Client: The target is ribosomal RNA large subunit methyltransferase H from Acidobacteriota.

Target sequence: MKIYLYFIGKPKDPHANAIAEDFLARAGRYSPCEMREIRPERIDLWTKHPTARKIFLDPAGKPMDSAAFAAMISKGEMEGRDLVFLIGGHDGLPPAWRARADLLVSLSAMTFPHELARAMLAEQIYRGFCTLRNHPYIR

Starting minibinder sequence: SSEAEEERDRKLVRHFDVLIGKLRRRGEINEDQYRVIKARRDNVERRAEYYKEEAERERRRRQ

Predicted complex (target, then binder):
């Protein structure tokens, strides 16, 4: 299983980017992870990742805590299925892509600035692995 | 090493503090959003303290 964290829009804040990179690198100890800016007009996620589960961050998506992320990661591991997470830019998710997601998720009931949402998603992925592995971070 | 992990977490806390300070100054997060983000920053700081104590135990075991 490989985890992809894609985001739309140029990263502007070096501190938010450093936080996201640190957590995803820590998650990389458990499963291969890649984080990358994408442009939806230049990529077809379903052609590039035909069998990966598409899990897109959306303010109206299903609220998911660390236990829910752990369950999602465990399922991907059991099925040998890659996970593709997507964070939209200032204008949100492309509507056609939003309609095709396997799951729309939210990190909390509150909407956060997108520069912070990426860091929080990376932390949530890492916390999911910590839960599965009983790592001290979750104590 | 636990020493390296502590330093990494201390650096991460500094990134949180700069980011949170910027967002608050610009009015881009409210008090409730601030509390959520601060809690995540505080979790990292607690982990830094854990690694500090672990590094000290490791040094004592080597003596």
């Amino acid at each position: 299983m490989k985890i992809y964290l894609y985001f739309i829009g140029k990263p502007k804040d070096p501190h938010a980017n450093a936080i996201a990179e640190d957590f995803l690198a820590r998650a990389g100890r458990y499963s291969p992870c890649e984080m990358r800016e994408i442009r939806p007009e230049r990529i077809d996620l379903w052609t590039k990742h035909p069998t990966a589960r598409k899990i897109f961050l959306d303010p109206a998506g299903k609220p998911m805590d660390s236990a829910a992320f752990a369950a999602m990661i465990s399922k991907g591991e059991m099925e040998g299925r890659d996970l593709v997470f997507l964070i939209g830019g200032h204008d949100g998710l492309p509507p056609a892509w939003r309609a095709r997601a396997d799951l729309l998720v939210s990190l909390s009931a509150m909407t956060f600035p997108h520069e912070l949402a990426r860091a929080m998603l990376a932390e949530q992925i890492y916390r999911g692995f910590c839960t599965l592995r009983n790592h001290p971070y979750i104590r | 090493s636990s020493e390296a992990e502590e330093e990494r977490d201390r650096k991460l806390v500094r990134h949180f503090d700069v980011l949170i300070g910027k967002l608050r100054r610009r009015g881009e997060i409210n008090e409730d959003q601030y509390r959520v983000i601060k809690a995540r920053r505080d979790n990292v700081e607690r982990r830094a303290e854990y690694y500090k104590e672990e590094a000290e135990r490791e040094r004592r075991r080597r003596q």

Consultant: All the structures and binding outcomes here are computer predictions, not measurements.

Client: The first trial is Val18Thr, in the binder's first helix. What happens?

Consultant: The predicted effect is neutral, so the starting design stays. Valine rests against the target's His15, and threonine, similar in shape but more polar, does the same.

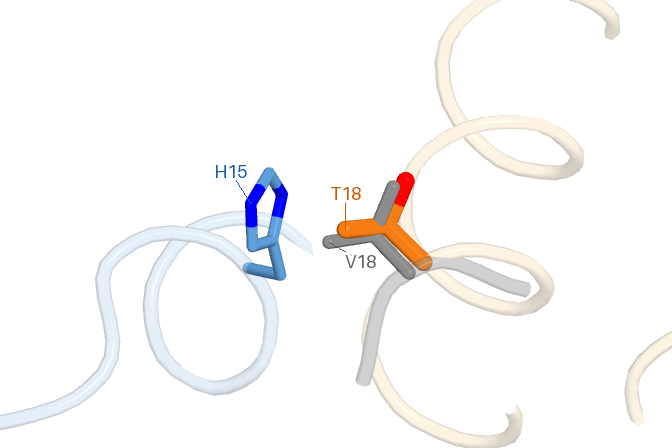
Close-up of Val18Thr beside the target's His15, with the old side chain in gray, the new one in orange and target residues in blue. Dashes in these pictures mark polar contacts in a single prediction; a bond that most other predictions lack is treated as absent in the text.

Client: What about Lys22Thr, a turn along that helix?

Consultant: The calculation has no real preference, and the swap is not kept. Lysine forms a salt bridge with the target's Asp13, while threonine makes no lasting contact. That charge pair appears dispensable.

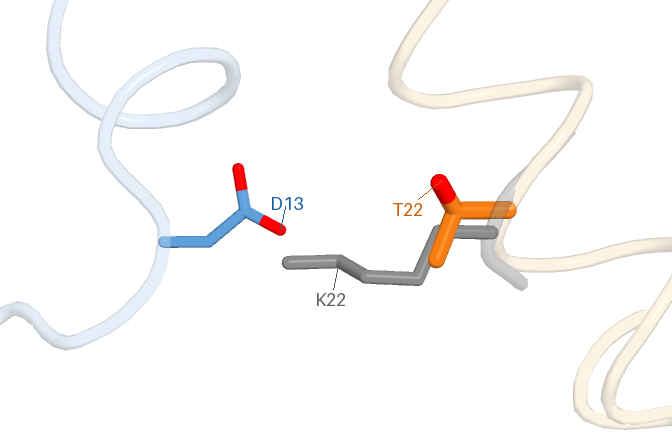
Lys22Thr, shown with the target's Asp13.

Client: And its neighbor, Leu23Gly?

Consultant: That is predicted to diminish binding, so leucine stays. It lies against the target's Leu116, a contact glycine cannot make, and the binder's Ile29 also comes away from the target's Pro113. Lost hydrophobic packing is a likely cause, and glycine may loosen the helix too.

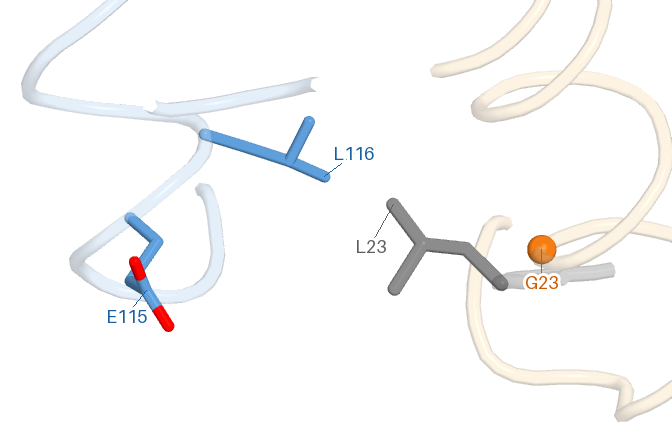
Leu23Gly, shown with the target's Glu115 and Leu116.

Client: How does Arg8Phe fare, early in the first helix?

Consultant: It is inferior by the score and is dropped. Arginine pairs with the target's Asp22, though it also sits near the target's positively charged Arg26 and Arg29. Phenylalanine leans on Asp22 and Arg26 but cannot form the salt bridge. That loss seems to outweigh both the relief from repulsion and a new hydrogen bond from the binder's Tyr51 to the target's His135.

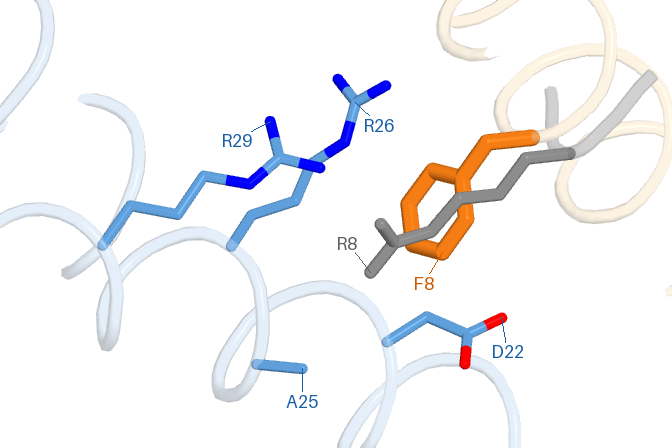
Arg8Phe, shown with the target's Asp22, Ala25, Arg26 and Arg29.

Client: What does Tyr50Phe do in the second helix?

Consultant: Predicted binding is essentially unchanged, and tyrosine remains. Neither ring touches the target consistently in this design, so removing the hydroxyl has little to disturb.

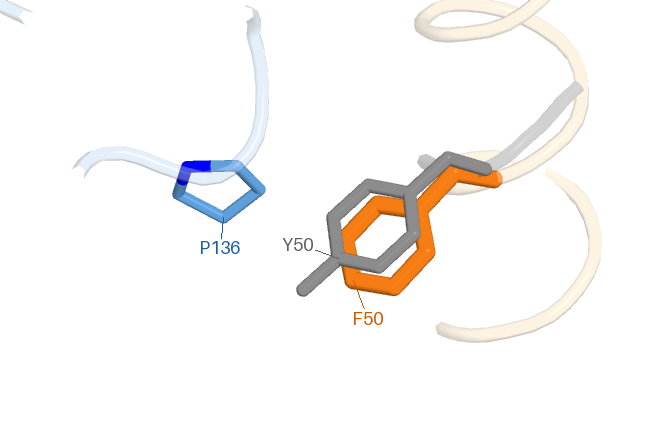
Tyr50Phe, shown with the target's Pro136.

Client: And Asp32Phe, near the start of that helix?

Consultant: It is level by the score and is not adopted. Both side chains lie against the target's Met110, and with phenylalanine the binder's Asn30 does too. An aromatic ring is a reasonable partner for methionine, but no advantage emerges.

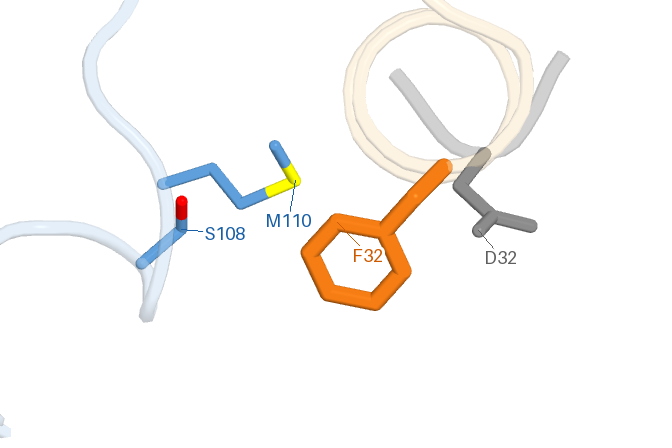
Asp32Phe, shown with the target's Ser108 and Met110.

Client: Back in the first helix, what about Leu12Phe?

Consultant: The predicted effect is strongly negative, so leucine stays. It nestles among Ile19, Asp22 and Phe23 on a target helix. Phenylalanine keeps Ile19 and Phe23 but loses Asp22. That modest change hardly explains so large a drop; perhaps the bigger, flat ring fits poorly between the helices.

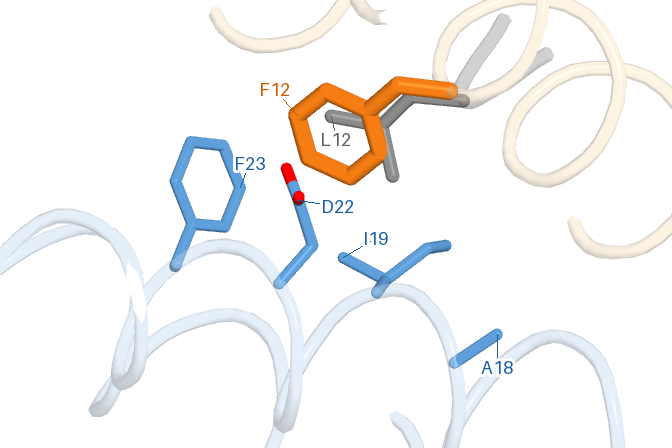
Leu12Phe, shown with the target's Ala18, Ile19, Asp22 and Phe23.

Client: What comes of Arg47Ile, in the second helix?

Consultant: It is predicted to boost binding, and this becomes the best design so far. Arginine touches the target's Tyr137 and hydrogen-bonds to its Tyr126, but presses against its like-charged Arg26. Isoleucine instead sits on the target's Pro136 and Tyr137. The binder's Val44 now reaches the target's Phe23, and the binder's Arg46 hydrogen-bonds to the backbone of Pro136 and Tyr137. Trading repulsion for nonpolar contact plausibly lets this helix settle against the target.

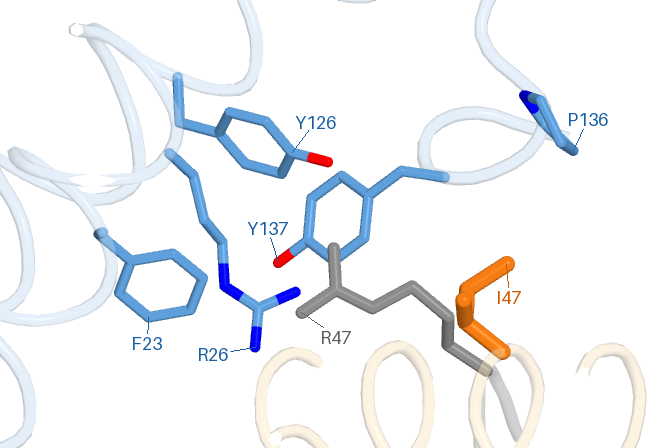
Arg47Ile, shown with the target's Phe23, Arg26, Tyr126, Pro136 and Tyr137.

Client: With Ile47 in place, what about Glu28Ile in the binder's connecting loop?

Consultant: The calculation treats it as a tie, so glutamate stays. Either residue only grazes the target's Pro113, leaving a hydrophobic side chain little to gain. The binder's Arg46 stops touching the target's Arg139, with no evident cost.

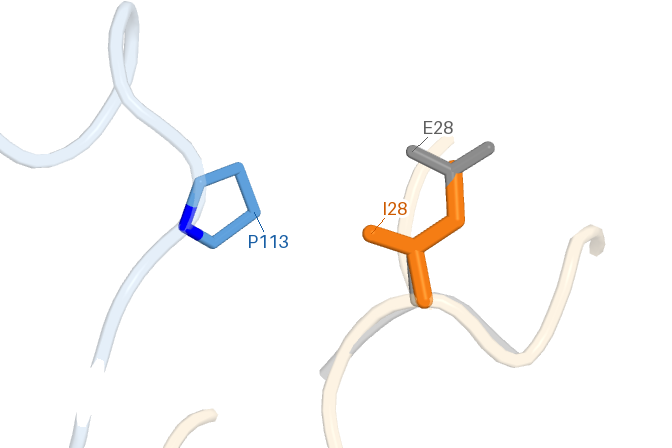
Glu28Ile, shown with the target's Pro113.

Client: And Asp9Glu, in the first helix?

Consultant: Binding is predicted to hold steady, and the swap is set aside. The longer acid preserves the salt bridge to the target's Arg26. The one between the binder's Glu5 and the target's Arg29 disappears, suggesting it matters little.

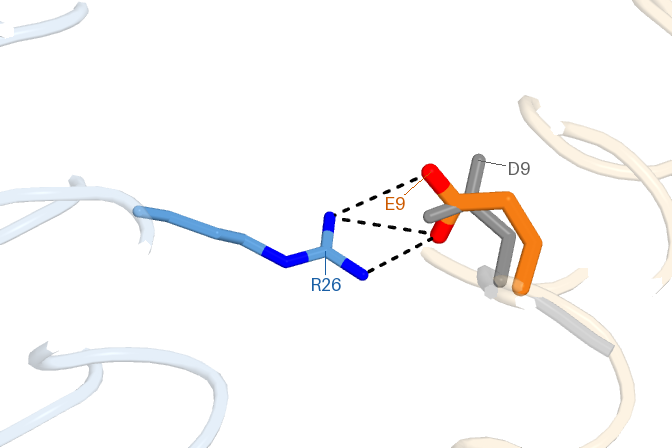
Asp9Glu, shown with the target's Arg26.

Client: How does Asn43Trp do in the second helix?

Consultant: It is neither favored nor disfavored, so asparagine stays. Asparagine rests on the target's Tyr137; tryptophan does too, while hydrogen-bonding to its backbone and reaching the target's Arg139. However, the binder's Val44 leaves the target's Phe23, and the binder's Arg46 loses its hydrogen bonds to the target's backbone. Gains and losses may cancel.

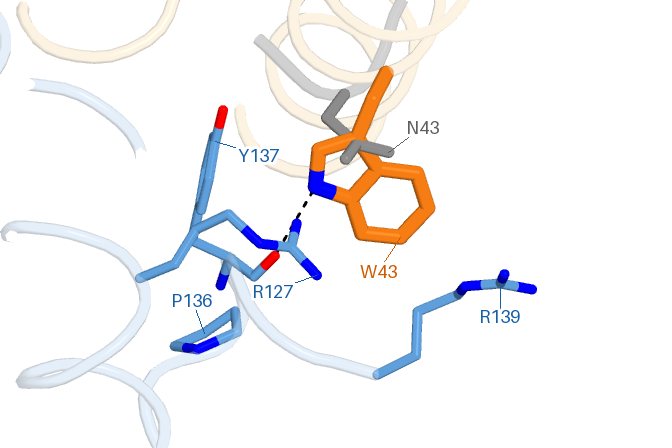
Asn43Trp, shown with the target's Arg127, Pro136, Tyr137 and Arg139.

Client: What about Phe16Tyr, in the middle of the first helix?

Consultant: There is no clear predicted effect, and phenylalanine is retained. Both rings cover the target's Ile19 and Phe23, and the hydroxyl adds a hydrogen bond to its Glu123. Meanwhile the binder's Asn43 and Val44 slip off the target's Tyr137 and Phe23, respectively, which may offset that bond.

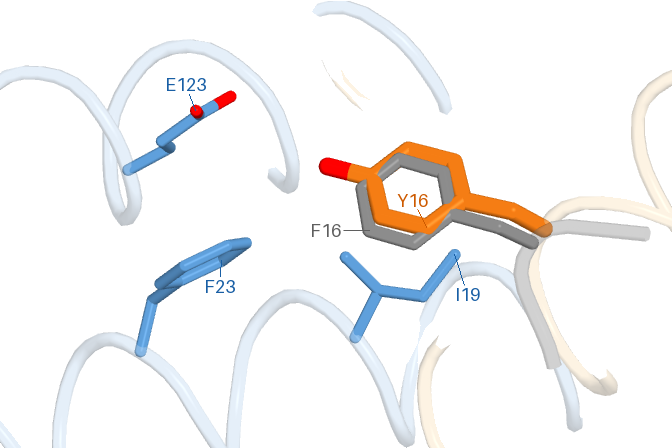
Phe16Tyr, shown with the target's Ile19, Phe23 and Glu123.

Client: What happens with Ile47Met?

Consultant: The calculation favors it, so the Met47 version is now the best design so far. Like isoleucine, methionine lies on the target's Pro136 and Tyr137. The binder's Tyr50 now joins in on Pro136, and the binder's Arg46 moves away from the target's like-charged Arg139. A flexible, unbranched side chain may follow this loop more comfortably while still avoiding the original arginine's charge.

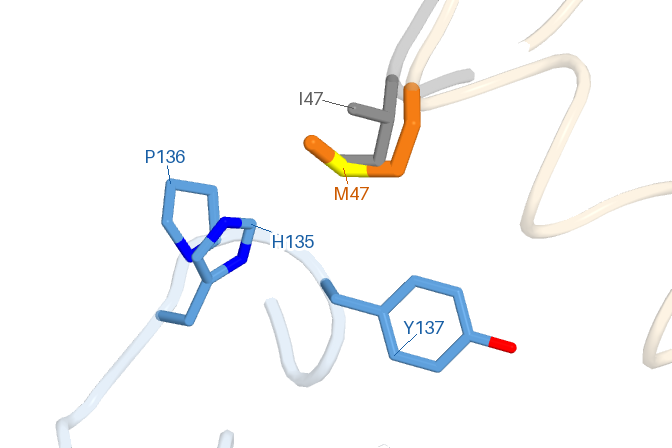
Ile47Met, shown with the target's His135, Pro136 and Tyr137.

Client: On that design, what about Leu19Arg in the first helix?

Consultant: It is disfavored by the calculation, and leucine stays. Leucine touches the target's Ala16, whereas arginine forms a salt bridge with its Asp13, which the binder's Lys22 gives up. The binder's Ile29 and Asp32 also lose hold of the target's Pro113 and Met110, respectively. The swap seems to replace one charge pair with another while sacrificing packing.

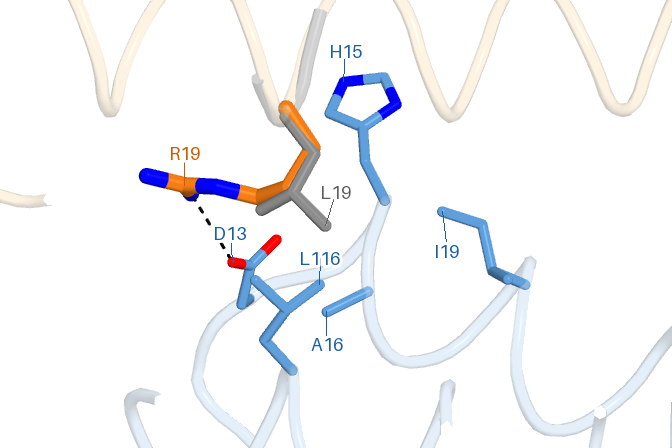
Leu19Arg, shown with the target's Asp13, His15, Ala16, Ile19 and Leu116.

Client: And Asn30Gly, in the connecting loop?

Consultant: The two are comparable by the score, so asparagine remains. It only brushes the target's Met110, and glycine has no persistent contact. The binder's Leu23 regains contact with the target's Leu116, without a net predicted benefit.

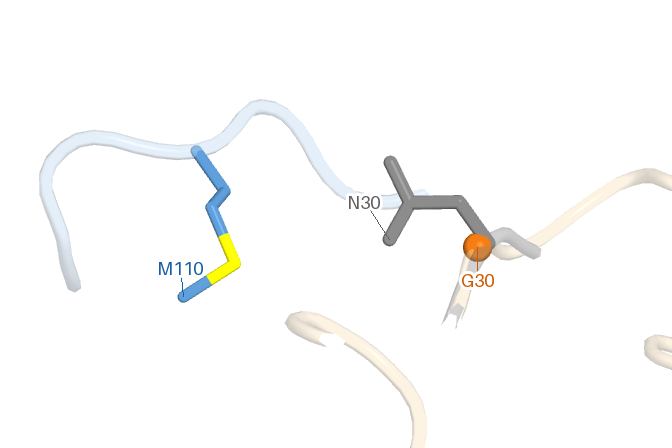
Asn30Gly, shown with the target's Met110.

Client: What does Val18Thr do now that Met47 is present?

Consultant: Again the predicted effect is neutral, and valine stays. Both residues meet the target's His15, so this spot appears to accept a small side chain with or without a hydroxyl.

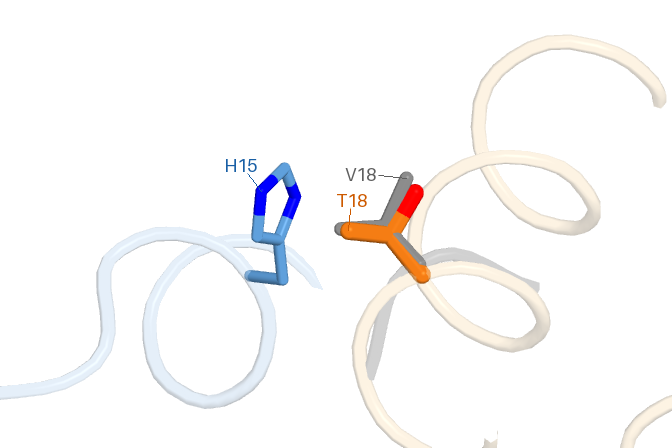
Val18Thr in the Met47 design, shown with the target's His15.

Client: How about Val36Ala, in the second helix?

Consultant: Predicted binding barely moves, and the swap is not taken forward. Alanine still reaches the target's Phe112, as valine does, although the binder's Ile37 loses touch with that ring. Valine's extra bulk seems unnecessary here.

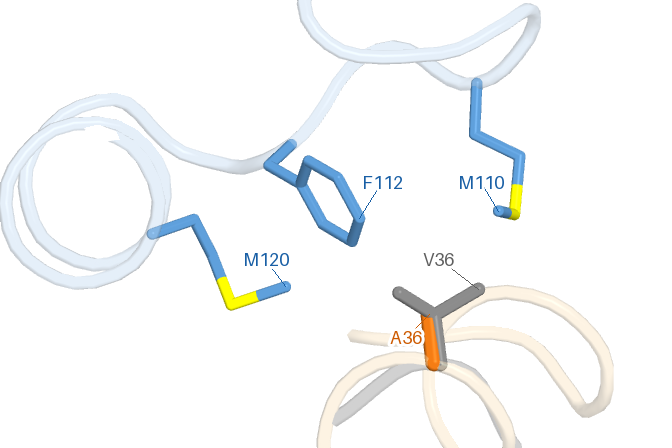
Val36Ala, shown with the target's Met110, Phe112 and Met120.

Client: And Ile29Met, in the loop?

Consultant: The calculation finds little to choose between them, so isoleucine stays. It sits on the target's Pro113, while methionine merely skims its Leu116. The binder's Arg40 gains contact with the target's Arg127, but whether that compensates is unclear.

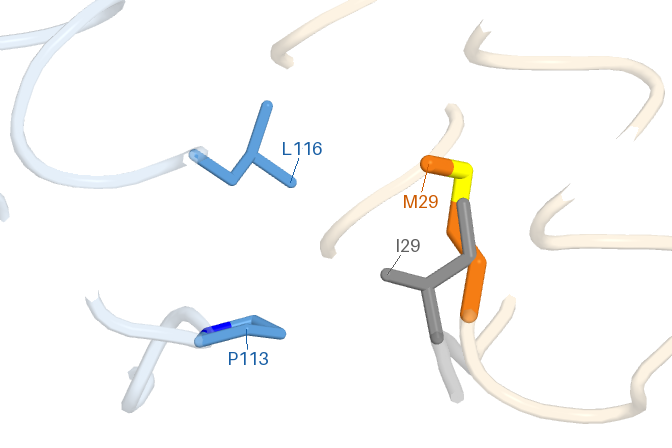
Ile29Met, shown with the target's Pro113 and Leu116.

Client: Which design is best overall?

Consultant: The one that differs from the start only by Arg47Met, reached by way of isoleucine. It is far superior to the starting design by the score, and its interface is predicted with confidence.

Final sequence: SSEAEEERDRKLVRHFDVLIGKLRRRGEINEDQYRVIKARRDNVERMAEYYKEEAERERRRRQ

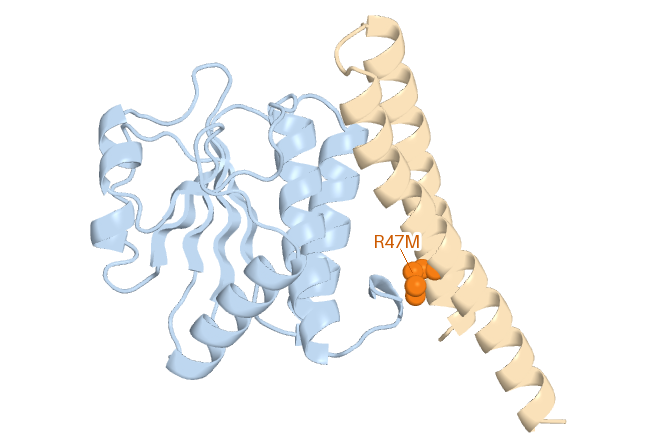
The whole final complex, with the target in pale blue, the binder in pale orange and the changed side chain, Met47, as orange spheres.

Client: So what does this target want from a binder?

Consultant: The predictions favor a nonpolar side chain at binder position 47, against the target's Pro136 and Tyr137. Methionine does best of those tried, then isoleucine, then arginine, which sits beside the target's Arg26. The binder's Asn43, Arg46 and Tyr50 also engage that target loop.

On the binder's first helix, they favor leucine at 12 and accept phenylalanine or tyrosine at 16, both over the target's Ile19 and Phe23. Leucines at 19 and 23 are worth keeping, though Leu23's contact with the target's Leu116 comes and goes. Charge is best matched locally, with arginine at 8 for the target's Asp22 and either acid at 9 for its Arg26. The binder's His15, Gln33, Ile37 and Arg40 also line the interface, but no swap tests them.

Binder positions 18, 22, 28, 29, 30, 32 and 36 tolerate the swaps tried, and an added hydrogen bond or salt bridge is no guarantee of better predicted binding. The calculations argue against glycine at 23, arginine at 19 or 47, and phenylalanine at 8 or, above all, at 12.